Editing an antibody against the sulfur carrier protein ThiS

A glutamate on one helix of ThiS, a sulfur carrier protein from Spirosomataceae, marks the spot where both chains of our starting antibody Fv meet their target. A structure prediction model generates every structure and binding outcome here, so none is a measurement.

The target sequence: MTIFVNNQPVELTGKLTIPQLLRDQQVAHLKGLAIAINDFVITKSDWEQVVFQENDQVTIIRASQGG

The starting design: VH: QVQLQQPGAELVKPGASVKLSCKASGYIYDDDLIHWVKQRPGHGLEWIGEILLSDGTANYNEKIQKKATLTADKSSSTAFMQLSSLTSEDSAVYYCARSRKGRAIKVWGAGTTVTVSS VL: DILLTQSPAILSVSPGERVSFSCRASQSVLFFVHWYQQRTNGSPRLLIKYEDVLMSGIPSRFSGSGSGTDFTLSINSVESEDIANYYCQQDFTTPFTFGSGTKLEIK

Predicted complex (target, then binder):
């Protein structure tokens, strides 16, 4: 199954959660992280429950840290 | 809803083996993992490994030599951990715990107290 | 292996006080830290997952914060039922590891 993370294709070989996607993408050290799927924001409390679908457009949004 | 049943205690002799069981009840998903965690007094919690109930694929903490062997019986929704060549260092409470793959460990059994005594 | 260092080993406070538990990772674990409560003769109970997500059924006096390598569990007004050991755990990479624990005592 193929999804798109910040417009880059990512091949999924099984059931993957948002936390596992972030682990695999090495998304580290960024405060203010937000996740949207098909322009719909997914709150952190719901991340484990999301089931990806073919061609989902996943946006990883990070805020710049001040200072 | 999901619960994990473990026997309460096992008394075994040094050098022997013991097989601990962990029976899952409730709805079982194809991606259910059973984790095993050792707790000795004064030593905190130590992750031993995990096993996928659906097919028996296991991953071990490599730091812990091949002390433990994990197996699963899908038809009975039961995971097993066999501990071999027991010494006093193996006396501990052994928990099984459940997560789905890629999720945090949430459900814990009551633990089995293993006592290795002459 | 990622070492989780918890300090102090024992916290002794009066009812109603605020208390904070520290967990430091030997390398970054992002937000992949979970907190467990274990009462005497009890099994671990998941309080907070992914640094700051409070589990359903856990009182709102519990909260979590931090990121990367430094993590904090807080109780804003300690109650007698909170007497327990508290453990942090990381699942960023295998082997999964637990902190050494902090025991909360009520004066």

Numbering runs sequentially along each chain, without an antibody scheme, and antibody residues are labelled heavy or light. That glutamate is target E48. It meets heavy CDR3, light CDR2 and the light framework, while light CDR1 and CDR3 gather around the target helix carrying P19, L22 and R23. Each mutant is made from the best design so far, the parent, and compared with it.

1. Were the antibody to take on light F31->N, predicted binding would stay about the same. In CDR1, the phenylalanine rests against target L22 and W47, whereas the asparagine only grazes target L33, K44 and W47. Contacts shift elsewhere too, and a new hydrogen bond from light S28 to the backbone of target A28 may help offset the lost packing. The parent stays.

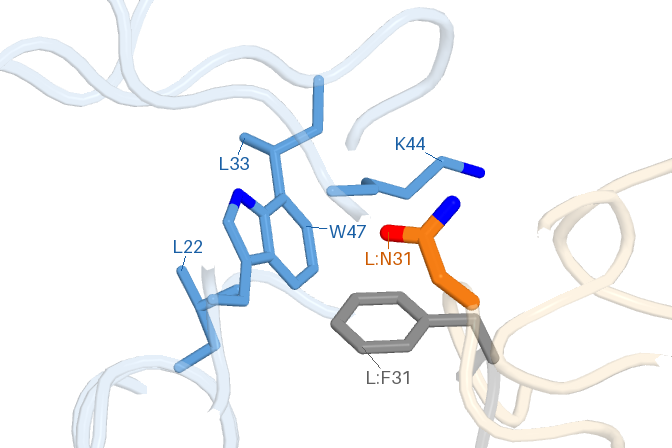
Light F31->N, with the old side chain in gray, the new one in orange, and target L22, L33, K44 and W47 in blue. Each close-up shows one of several predicted models, with close polar atoms joined by dashes; the text counts only contacts that most of the models share.

2. Against the target, the light L30->V mutant is predicted to perform better than the parent. The shorter CDR1 side chain trades target V27 and A28 for H29, and neighboring light F31 picks up target L33, though light F92 loses a backbone hydrogen bond to target R23. Valine may let the loop settle more comfortably. This mutant becomes the parent.

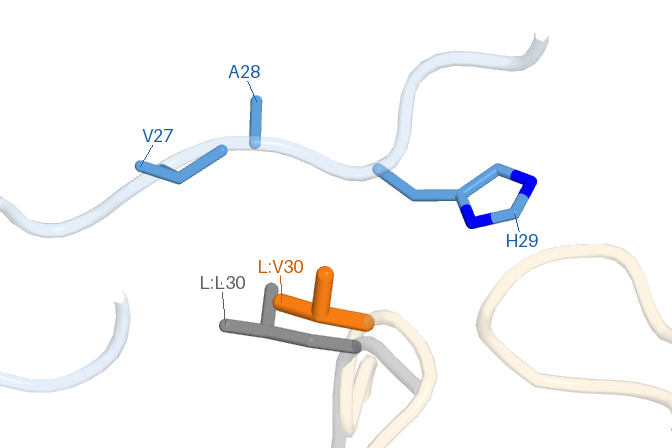
Light L30->V beside target V27, A28 and H29.

3. Light F31->Y with light D91->E strongly disfavors modelled binding. In the parent, light F31 lies against target L22, L33, K44 and W47, and light D91 in CDR3 forms a salt bridge with target R23. The mutant cannot be placed reliably. The added hydroxyl or the longer acid might crowd the interface, but their effects cannot be separated. Neither is kept.

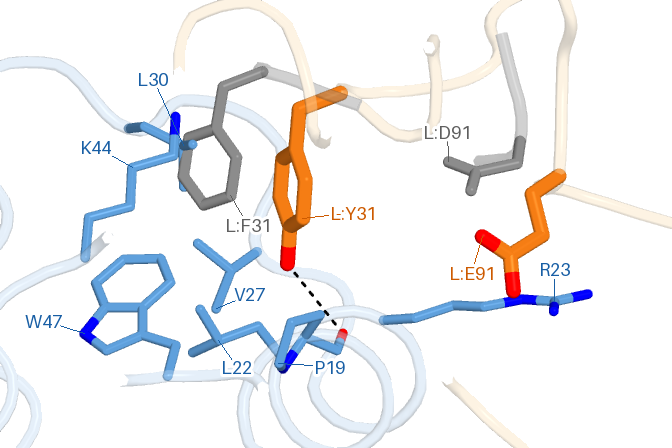
Light F31->Y and D91->E among target residues including L22, R23, K44 and W47.

4. Relative to the parent, light F96->Y leaves the predicted association essentially unchanged. Neither ring makes a lasting target contact from this CDR3 position, so the extra hydroxyl probably has nothing to engage. The parent stays.

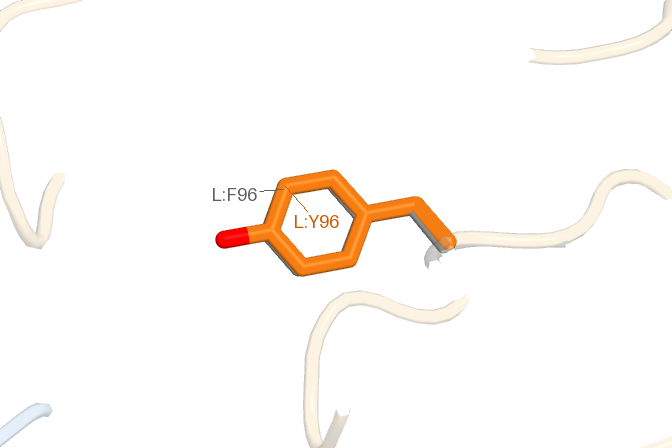
Light F96->Y, with no target residue near enough to draw.

5. With light K49->R, binding is expected to stay level with the parent. This framework lysine leans on target E48 and forms a salt bridge with it. Arginine keeps the bridge and exchanges the packing for a hydrogen bond to the backbone of target S45. Either positive side chain appears to serve, and lysine remains.

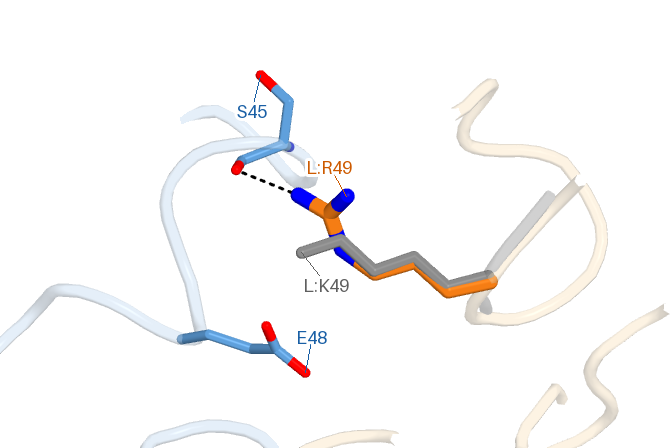
Light K49->R beside target S45 and E48.

6. Were the antibody to take on light Y50->W, the result would be a large predicted loss of binding. The CDR2 tyrosine fits against target P19 and E48, hydrogen bonds to that glutamate, and makes a backbone hydrogen bond with target K44. Tryptophan yields no dependable arrangement, plausibly because it is bulkier and lacks the hydroxyl. The edit is dropped.

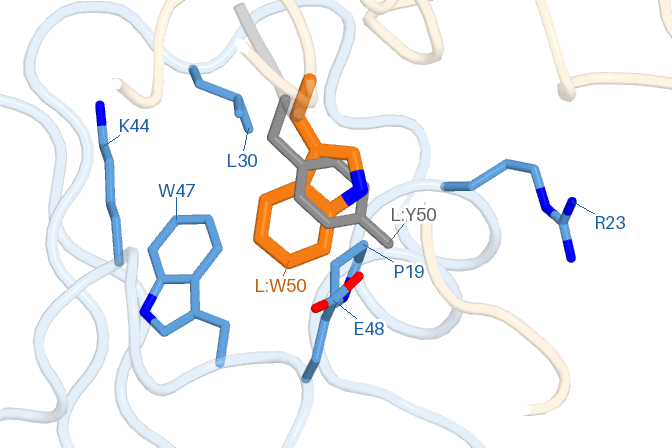
Light Y50->W among target residues including P19, K44, W47 and E48.

7. The heavy A104->T mutant performs on par with the parent in the predictions. The CDR3 alanine already makes a backbone hydrogen bond to target E48, and threonine adds a bond through its side chain. That gain may only repay the cost of taking polar groups out of water. Alanine stays.

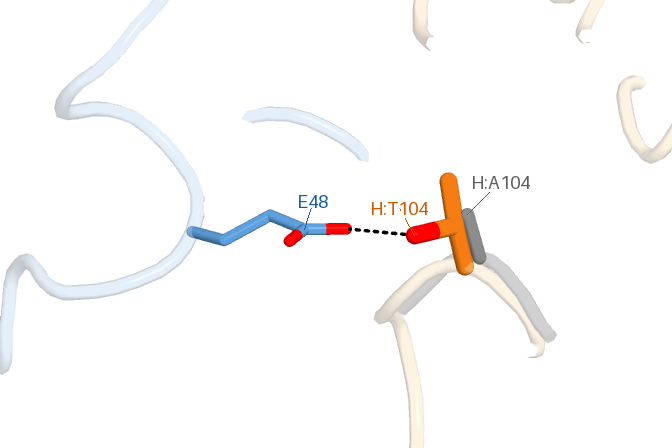
Heavy A104->T beside target E48.

8. Light F31->S strongly disfavors predicted binding. Serine touches target L30 but gives up the ring's contacts with target L22, L33, K44 and W47, while the backbone hydrogen bond of heavy G102 moves from target T17 to R23. Lost packing may contribute, yet polar asparagine is tolerated in the starting design, so the contacts do not fully explain the drop. The parent stays.

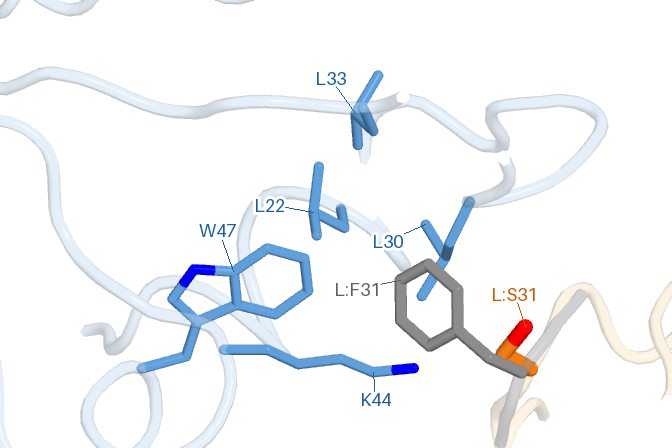
Light F31->S with target L22, L30, L33, K44 and W47.

9. Relative to the parent, light F31->L makes little difference to the computed association. Of the ring's partners, leucine retains only target W47. Light E51 gains a salt bridge to target K44, and heavy G102 again switches from target T17 to R23. These changes may roughly balance, and phenylalanine remains.

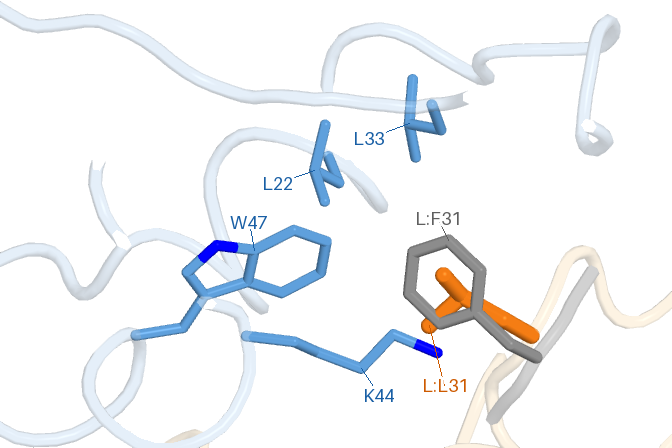
Light F31->L with target L22, L33, K44 and W47.

10. With light Y50->K and light D52->V, binding is expected to fall far below the parent's. The edits remove both the ring against target P19 and E48 and a salt bridge to target K44, and no trustworthy complex emerges. A more positive CDR2 may sit poorly beside that target lysine, though neither edit can be blamed alone. Both are dropped.

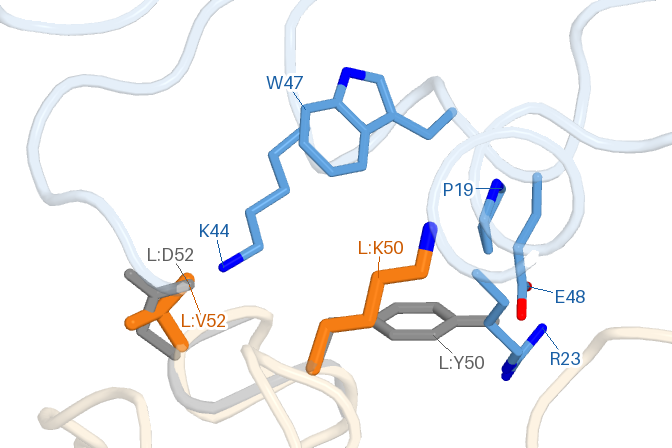
Light Y50->K and D52->V laid onto the parent's pose, near target P19, R23, K44, W47 and E48.

11. Were the antibody to take on heavy G102->F, heavy R103->F, light Y50->F and light V53->I, predicted binding would drop sharply. In the parent, heavy G102 hydrogen bonds to target T17, heavy R103 and light Y50 both hydrogen bond to target E48, and light V53 rests on target K44 and S45. The mutant's placement is uncertain. Added bulk and the loss of polar partners for the glutamate are both plausible causes. The parent stays.

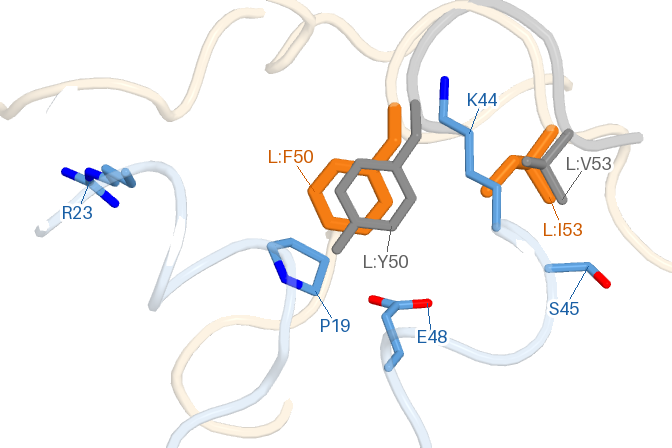
Light Y50->F and V53->I with target P19, R23, K44, S45 and E48.

12. The mutant combining heavy D31->W and light V53->E is predicted to perform worse than the parent. In heavy CDR1, tryptophan lies against target K15, which the aspartate hardly reaches, and the new light glutamate replaces packing on target K44 and S45 with a salt bridge to that lysine. However, light D91 loses its bridge to target R23, and light F31 exchanges target L33 for P19 and L30. Attractive local contacts may carry costs elsewhere. Neither edit is kept.

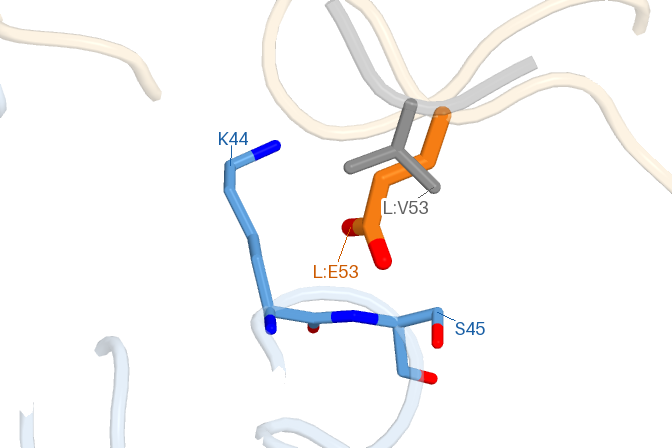
Light V53->E beside target K44 and S45.

13. Together, heavy G102->T, light V30->L, light F32->Y and light D91->E strongly disfavor modelled binding. In the parent, these positions meet target T17, H29, P19 and R23, but the mutant has no reliable structure to compare. Every edit enlarges a side chain, so crowding is possible. Light D91->E also appears in mutant 3, which makes it a suspect without isolating it. The parent stays.

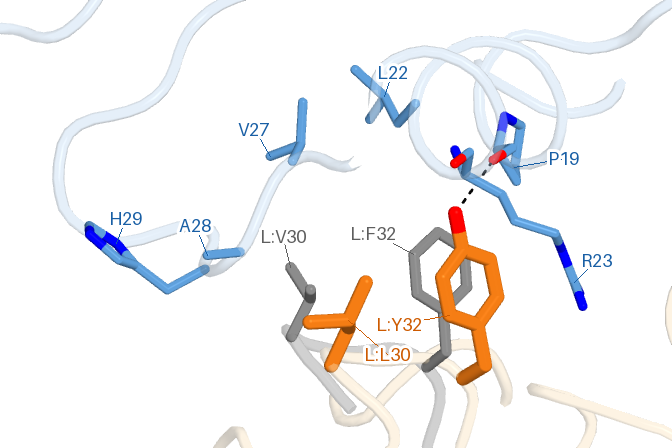
Light F32->Y and V30->L among target residues including P19, R23, A28 and H29.

14. Relative to the parent, heavy D55->K, heavy R103->K, heavy A104->T and light F92->Y together strengthen the predicted association. Heavy K103 keeps the arginine's contacts with target E48 and adds packing on target T17. Heavy T104 retains the backbone bond to target E48, light Y92 still lies against target R23, and heavy position 55 in CDR2 has no steady partner before or after. Light F31 loses touch with target K44. The added packing may help, but no single edit earns the credit. All four enter the new parent.

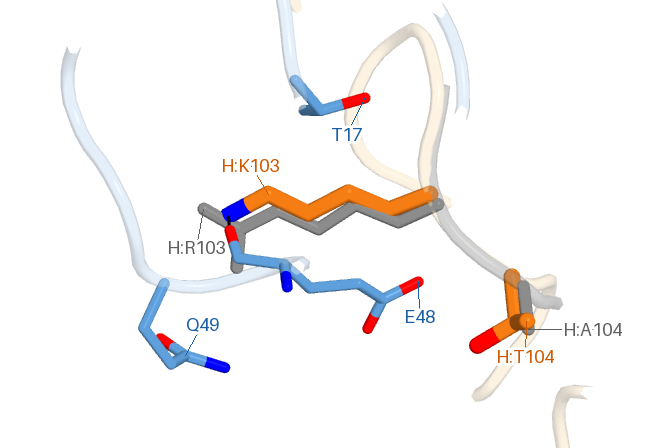
Heavy R103->K and A104->T with target T17, E48 and Q49.

15. With light V30->M and light D91->L, binding is expected to increase over the parent. The valine only skims target V27 and A28 in this parent, while the longer, flexible methionine settles against target R23 and A28. Leucine surrenders the aspartate's salt bridge and backbone hydrogen bond to target R23. Meanwhile, light Y92 gains a backbone bond to that arginine, light F31 reaches target P19, and light E51 bridges to target K44. These gains seem to outweigh the loss, and both edits carry forward.

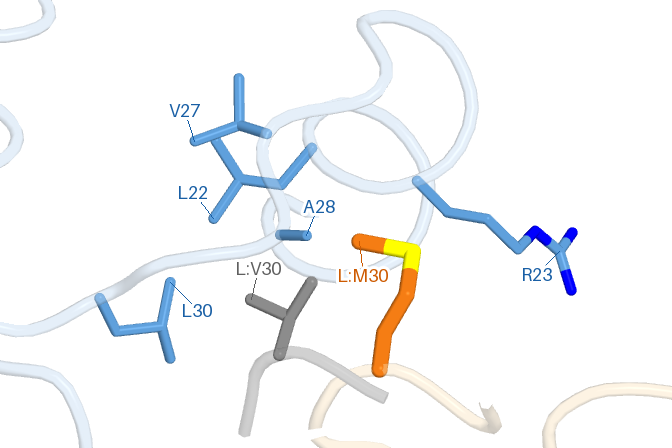
Light V30->M with target L22, R23, V27, A28 and L30.

16. Were the antibody to take on light M30->S and light F31->L, predicted binding would weaken. Serine loses the methionine's hold on target R23 and A28 and only brushes target L30. Leucine keeps target P19 and L30 but swaps L22 for W47. Since leucine alone is neutral in an earlier parent, losing methionine is the likelier cause. The parent stays.

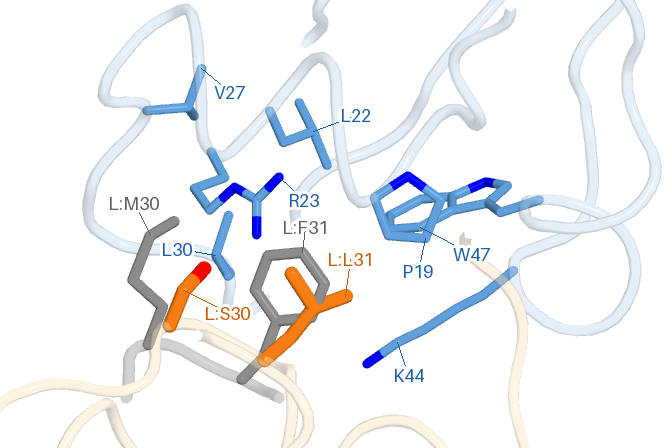
Light M30->S and F31->L among target residues including P19, L22, R23, L30 and W47.

17. Against the target, the light F32->M mutant is predicted to perform far worse than the parent. The CDR1 ring sits against target P19 and R23, whereas methionine scarcely reaches the proline. A new contact between light M30 and target Q26 does not make up for it. Flat rings pack well against proline and arginine, so shape may matter here as well as hydrophobicity. Phenylalanine stays.

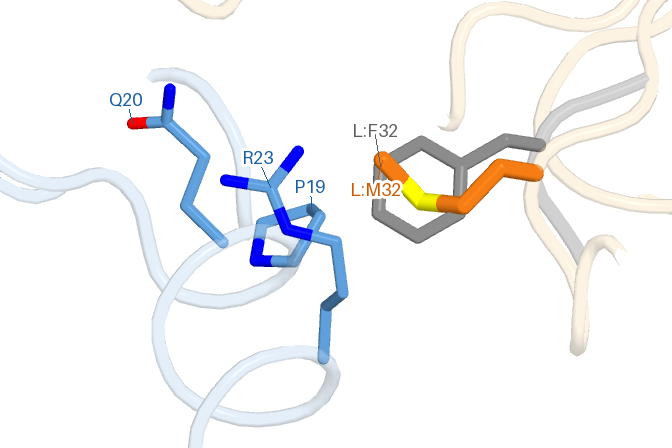
Light F32->M with target P19, Q20 and R23.

The best design overall is mutant 15, predicted to bind far better than the start, with a confidently modelled interface. It differs from the start by heavy D55->K, R103->K and A104->T, and light L30->M, D91->L and F92->Y.

The final sequence: VH: QVQLQQPGAELVKPGASVKLSCKASGYIYDDDLIHWVKQRPGHGLEWIGEILLSKGTANYNEKIQKKATLTADKSSSTAFMQLSSLTSEDSAVYYCARSRKGKTIKVWGAGTTVTVSS VL: DILLTQSPAILSVSPGERVSFSCRASQSVMFFVHWYQQRTNGSPRLLIKYEDVLMSGIPSRFSGSGSGTDFTLSINSVESEDIANYYCQQLYTTPFTFGSGTKLEIK

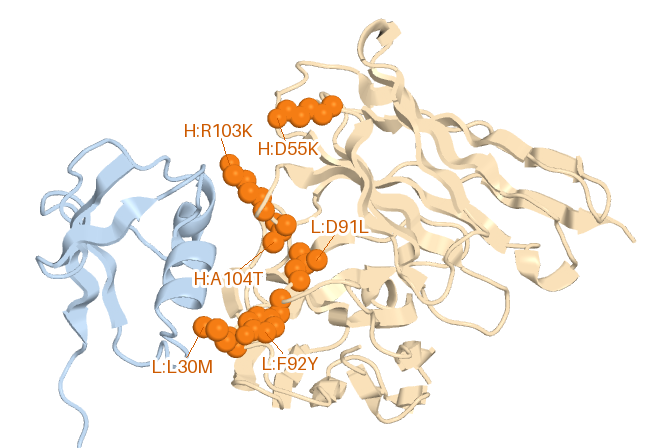
The whole final complex, with the target in pale blue, the antibody in pale orange, and side chains that differ from the start as orange spheres.

So what does ThiS want from a binder? Around target P19, L22 and R23, the predictions favor aromatic and hydrophobic packing: a ring at light 32, methionine at light 30 reaching target A28, and an aromatic at light 92. A salt bridge to target R23 appears dispensable when light M30 and L91 come together. Phenylalanine suits light 31, although leucine and asparagine each match it in one parent.

Around target E48 and K44, the favored design supplies polar partners and opposite charges. Light Y50, a positive residue at light 49, and hydrogen bonds from heavy 103 and 104 surround the glutamate, while acidic light E51 and D52 face the lysine, with light V53 packed alongside.

The predictions argue most directly against serine at light 31, methionine at light 32 and tryptophan at light 50. Other replacements of light Y50, larger residues at heavy G102 and glutamate at light 91 also deserve caution, though that evidence comes only from combined edits.